Mutating a nanobody against a bacterial plasmid stabilization protein

A tyrosine stood out on the helical face of the target, a bacterial plasmid stabilization system protein, amid hydrophobic side chains bordered by acidic ones. A nanobody designed against this face was mutated one residue at a time, each mutant being made from and compared with the best design so far, the incumbent. All structures and outcomes here were computed predictions, untested by experiment.

Target sequence: MDYKIIWSPEALEDIDAIGEYIARDSAFYAESTVNKIYETPQSLIHFPKSGRVVPEIGDAAIRELYVFQYRLIYEIKGKEIYILTVIHGKRLLDKDQI

Starting nanobody: QVQLQESGGGLVQAGGSLRLSCAASGRTFSILVTGWFRQAPGKEREFVAAIARVDGSTYDADSVKGRFAISRDNAKNTVYLQMNSLKPEDTAVYYCAATVKQLTNFGPEYFAYWGQGTQVTVSS

Co-folded model of the target and the binder:
Amino acid sequence: MDYKIIWSPEALEDIDAIGEYIARDSAFYAESTVNKIYETPQSLIHFPKSGRVVPEIGDAAIRELYVFQYRLIYEIKGKEIYILTVIHGKRLLDKDQI
Amino acid sequence: QVQLQESGGGLVQAGGSLRLSCAASGRTFSILVTGWFRQAPGKEREFVAAIARVDGSTYDADSVKGRFAISRDNAKNTVYLQMNSLKPEDTAVYYCAATVKQLTNFGPEYFAYWGQGTQVTVSS
Repeated sequence: MDYKIIWSPEALEDIDAIGEYIARDSAFYAESTVNKIYETPQSLIHFPKSGRVVPEIGDAAIRELYVFQYRLIYEIKGKEIYILTVIHGKRLLDKDQI
Repeated sequence: QVQLQESGGGLVQAGGSLRLSCAASGRTFSILVTGWFRQAPGKEREFVAAIARVDGSTYDADSVKGRFAISRDNAKNTVYLQMNSLKPEDTAVYYCAATVKQLTNFGPEYFAYWGQGTQVTVSS
């Protein structure tokens, strides 16, 4: 019920990289994309299992939401939701990365 | 590298209003909290107000509650401090500060990036 979202340092670096990449073509689109990445996981406070299980991992605690073409990878640990990384949708998550 | 530039300071009579602006540039996409501190001569830098990027929550020091309002314009990458009902004791250099940390306690030691400051002087 009262879940807390925690952004990992790796996820924040991913957001910087995503924003910088998009900003080469459009500062406006970079801002809107980054804001959507921050906004999308807020629903997890009420619905922590709403993301699908990451198929290449298969652990019920490690889930994803799609934000545009990006995968927002998160882990449920007790009453905390850790945003682990944000990767492009065509990229597979390496088990050793997490 | 994040750069913060304050503007909008100046001289105003007691009871008056000013609006401060903090424009951010550089690697701003991971900034989670932006806020304002102030420092009067001979005193320590004190927290004034902050806004969180993720949910838009705002935080005010008790000394300015009801008189100051912080807001953010995401499209312009700019944070504002609206200061109303100004008092001589609000006279200080006002600093914009930013951090990549999600905070609910706003000590200056948690902020990695600082502007140069803008002088606000409230005359009686």

The starting binder met target Tyr38 and its surroundings mainly through the CDR1 and CDR2 loops. Residues were numbered sequentially along each chain, not by an antibody scheme.

(1) R27W replaced a CDR1 arginine that formed salt bridges with target Asp16 and Glu20. In the model, it appeared to leave the nanobody far worse at binding, and the starting design stayed. No reliable pose emerged, probably because a neutral indole could not replace the charge pairing.

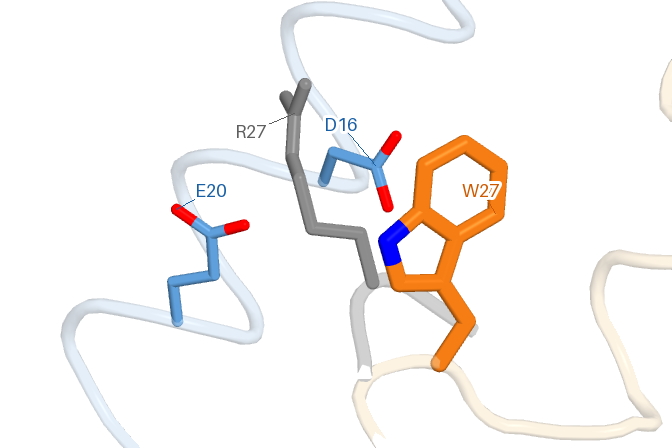
R27W overlaid on the earlier pose, with the old side chain gray, the new one orange, and target Asp16 and Glu20 blue. These views use one predicted model apiece and draw its polar contacts as dashes; a bond that most other predictions lack is treated as absent in the text.

(2) F29Y added a hydroxyl to the CDR1 ring lying among target Ile15, Asp16, Gly19, Glu20, Ala30, Glu31 and Val34. The change seemed to help predicted binding, and this mutant became the incumbent. Tyr29 lay against target Gly19, Glu20, Ala23 and Val34, while binder Thr28 and Arg72 gained polar contacts with target Glu31 and binder Ser30 left target Leu12. The benefit may have come from this wider resettling.

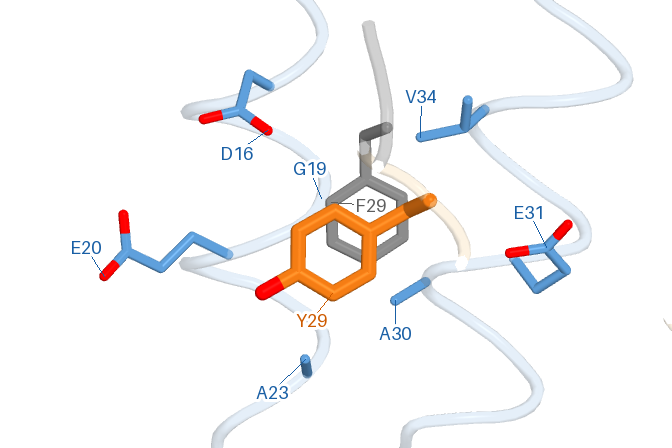
F29Y among target Gly19, Glu20, Ala23 and Val34.

(3) V54D put an acid in CDR2, where valine had rested on target Trp7 and Tyr38, with a backbone hydrogen bond to Gln42. Predicted binding weakened greatly, and the mutation was dropped. The binder could not be placed with confidence, perhaps because this arrangement offered the carboxylate too little in return for shedding water.

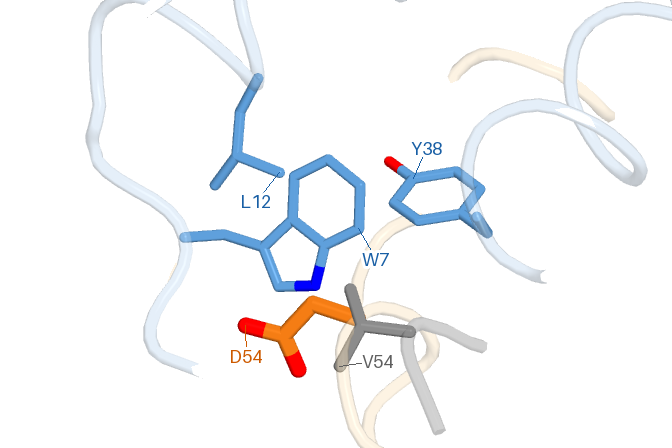
V54D near target Trp7, Leu12 and Tyr38.

(4) V54T exchanged the same valine, beside target Trp7 and Tyr38, for a polar residue. The modelled binder appeared no better or worse, so valine remained. Threonine kept the same contacts, presumably through its similar branched shape.

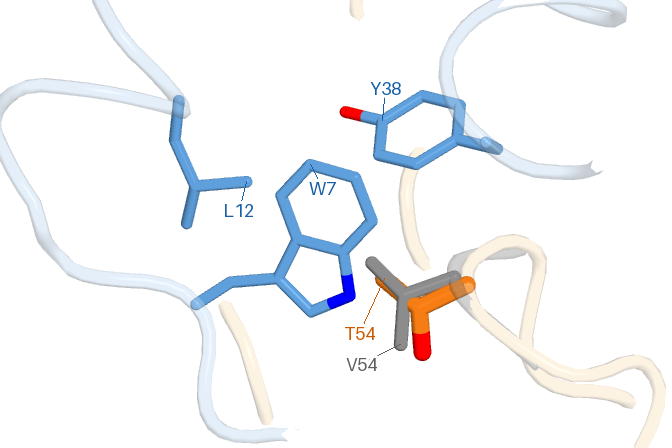
V54T beside target Trp7, Leu12 and Tyr38.

(5) S30Q lengthened a CDR1 side chain that hydrogen-bonded to target Asp16. The change seemed to hurt predicted binding and was discarded. Glutamine only grazed target Asp16 and Glu20, and binder Arg27 lost its salt bridge to Asp16, suggesting that the extra length disturbed the loop.

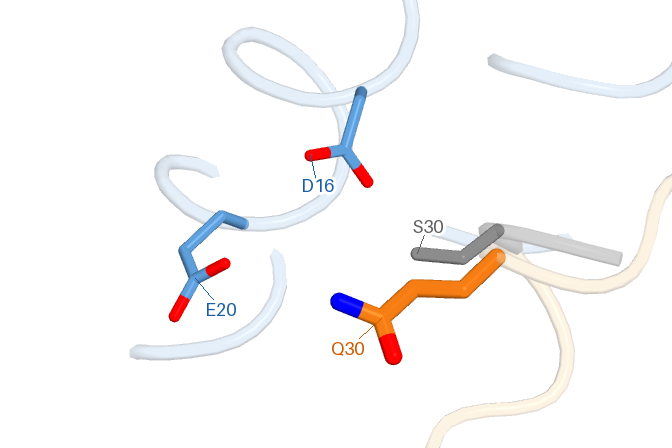
S30Q with target Asp16 and Glu20.

(6) V54I added a carbon to the valine touching target Trp7 and Tyr38. Computed binding weakened, and the incumbent stood. Isoleucine had the same partners as valine, so the contacts did not explain the loss.

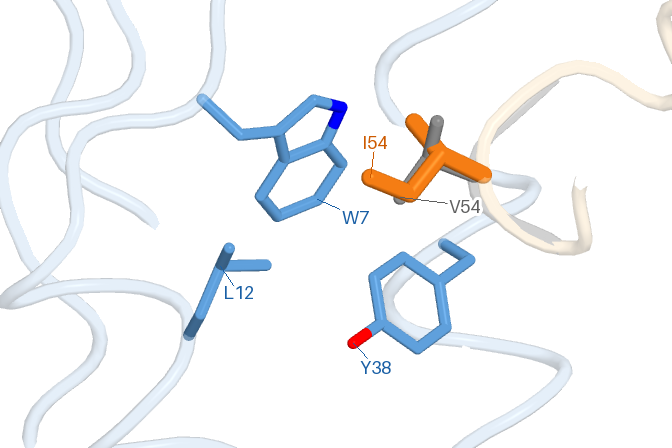
V54I next to target Trp7, Leu12 and Tyr38.

(7) L32V shortened a CDR1 leucine that leaned on target Leu12. In the model, this left the nanobody far worse at binding, so leucine was retained. Valine merely brushed target Tyr38 and apparently lacked the reach for Leu12.

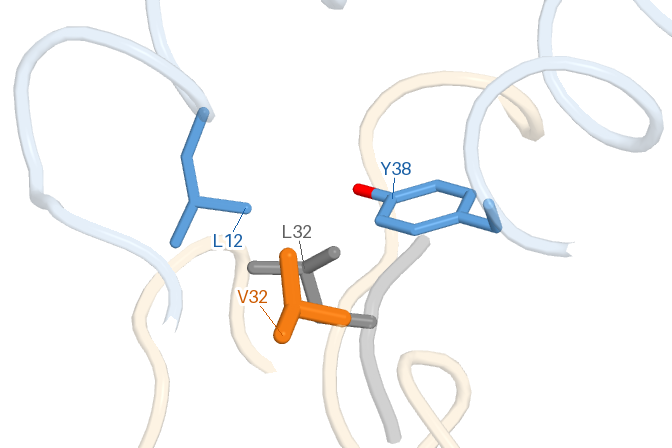
L32V with target Leu12 and Tyr38.

(8) Y110E altered a CDR3 tyrosine that had no lasting contact with the target. The change seemed to do little or nothing to predicted binding and was not kept. Glutamate found no steady partner either, which probably explained the indifference.

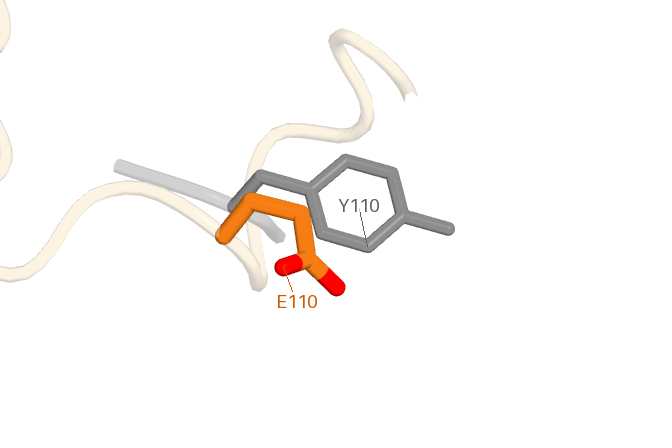
Y110E, with no target residue near enough to draw.

(9) R53H replaced a CDR2 arginine that paired with target Glu31, hydrogen-bonded to Asn35 and lay against Tyr38. Predicted binding weakened sharply, and arginine stayed. The mutant had no dependable pose; histidine, shorter and mostly neutral, probably could not serve all those partners.

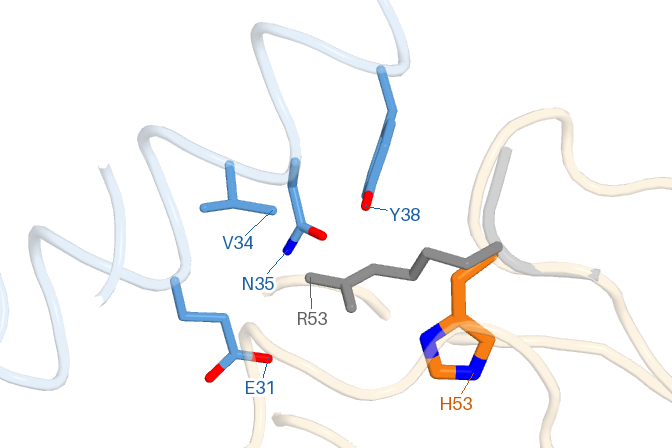
R53H near target Glu31, Val34, Asn35 and Tyr38.

(10) Y29E substituted an acid for the ring touching target Gly19, Glu20, Ala23 and Val34. The modelled binder appeared far worse and was set aside. Its placement became uncertain, plausibly because glutamate gave up the ring's packing and brought negative charge near target Glu20 and Glu31.

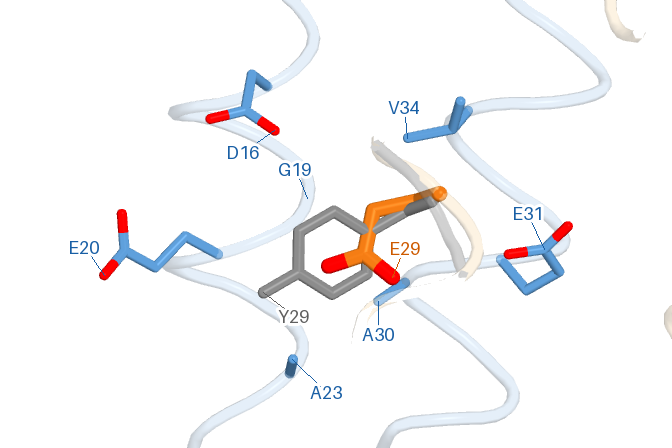
Y29E overlaid on the earlier pose, among target Gly19, Glu20, Glu31 and Val34.

(11) T28H changed the CDR1 threonine that hydrogen-bonded to target Glu31. It seemed to help predicted binding and joined F29Y in the incumbent. Histidine kept that bond, while binder Arg27 settled against target Asp16 and Glu20. Binder Tyr29 reached target Ile15 but left Ala23 and Glu31, and binder Arg53 lost its bond to target Asn35. A shift in how CDR1 sat may therefore have supplied the gain.

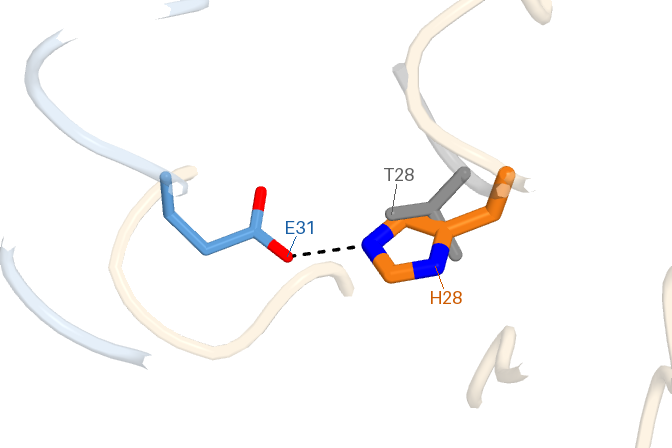
T28H beside target Glu31, with the previous binder overlaid on the new pose.

(12) V54D was made again, now alongside His28, in a binder whose valine touched only target Tyr38. Predicted binding strengthened, and the mutation was carried forward. Asp54 packed against and hydrogen-bonded to target Trp7, with a backbone bond to Gln42. Binder Leu32 also reached Trp7, and binder Arg53 regained target Asn35. Only T28H separated this mutant from the third, so histidine may have seated the binder where the carboxylate could find a partner.

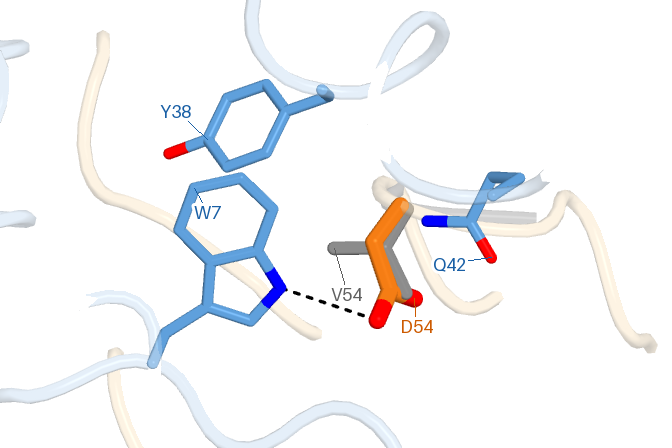
V54D with target Trp7, Tyr38 and Gln42.

(13) S30E replaced a serine that now touched target Leu12 and held Asp16 through backbone and side-chain hydrogen bonds. In the model, it left the nanobody far worse at binding, and the incumbent held. No convincing pose was found, consistent with a longer side chain crowding the site and repelling Asp16.

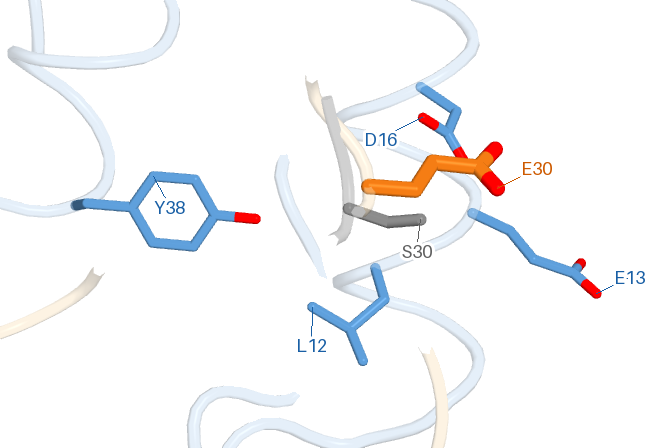
S30E overlaid on the earlier pose, near target Leu12, Glu13 and Asp16.

(14) S30R put a positive charge at the same position, beside target Leu12 and Asp16. The change seemed to hurt predicted binding badly and was rejected. The pose was again unresolved despite the complementary charge, suggesting that size mattered more.

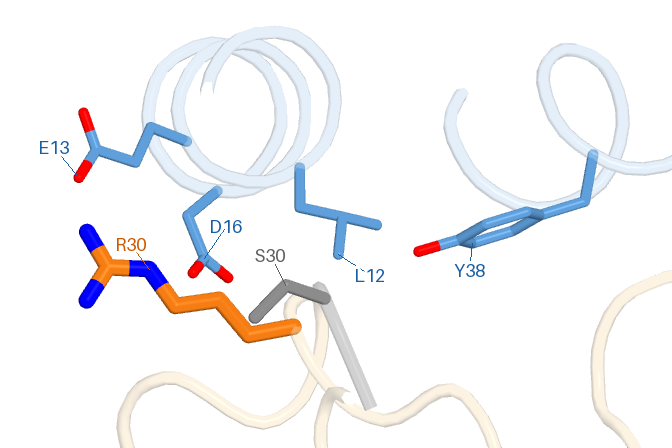
S30R overlaid on the earlier pose, beside target Leu12, Glu13 and Asp16.

(15) S30F traded the serine hydroxyl that held target Asp16 for an aromatic ring. Computed binding weakened greatly, so serine remained. The model gave no trustworthy placement, probably because phenylalanine was bulky and its side chain could not supply that hydrogen bond.

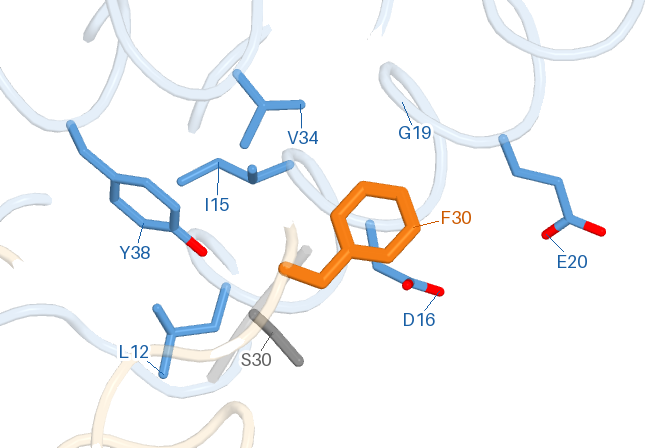
S30F among target Leu12, Ile15, Asp16 and Tyr38.

(16) Y29L replaced the ring nestled among target Ile15, Asp16, Gly19, Glu20, Ala30 and Val34. The modelled nanobody appeared far worse at binding, and tyrosine was kept. No clear pose emerged, suggesting that a hydrophobic side chain was not enough without a broad, flat ring.

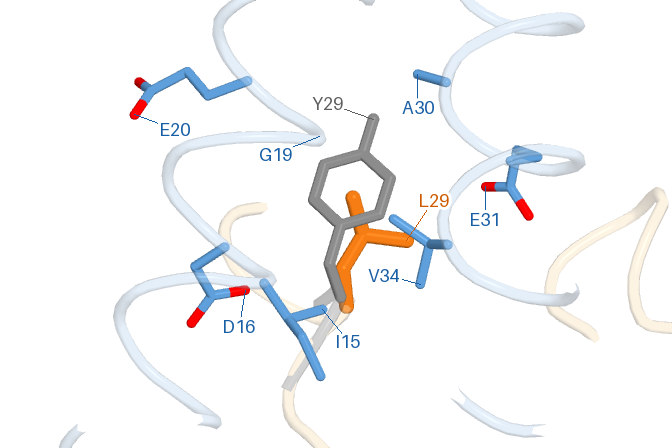
Y29L among target Ile15, Gly19, Ala30 and Val34.

The best design was the twelfth mutant, which carried T28H, F29Y and V54D. It was predicted to bind far better than the start, with a confidently modelled interface.

Final nanobody: QVQLQESGGGLVQAGGSLRLSCAASGRHYSILVTGWFRQAPGKEREFVAAIARDDGSTYDADSVKGRFAISRDNAKNTVYLQMNSLKPEDTAVYYCAATVKQLTNFGPEYFAYWGQGTQVTVSS

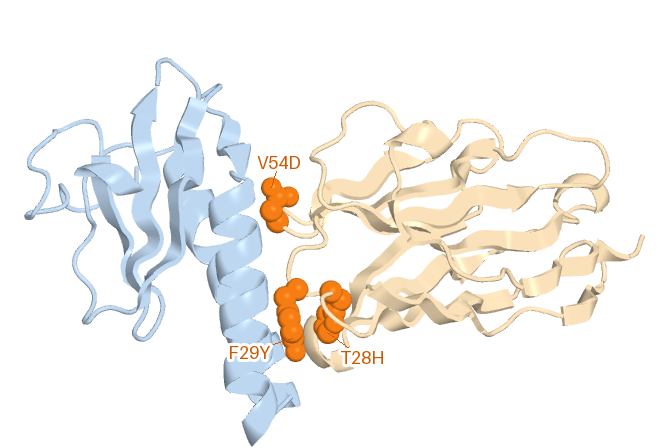
The final complex, with the target pale blue, the binder pale orange and the side chains that differ from the start as orange spheres.

The predictions favored a binder anchored by CDR1: a positive Arg27 against target Asp16 and Glu20, His28 bonding to target Glu31, and an aromatic ring at 29, preferably tyrosine, between the target's helices. They also favored a small Ser30 to hold target Asp16, and a Leu32 long enough to reach target Leu12. In CDR2, the long, charged Arg53 spanned target Glu31, Asn35 and Tyr38, while Asp54 suited target Trp7 only once His28 was present. Binder Asn74, Asn77 and Gln102 added contacts but were never varied.

The changes to avoid were removing either interface arginine, losing the ring at 29, enlarging residue 30, shortening residue 32 and, in the background tested, placing isoleucine at 54. That position also showed that a mutation disfavored in one design could be favored after a change in another loop.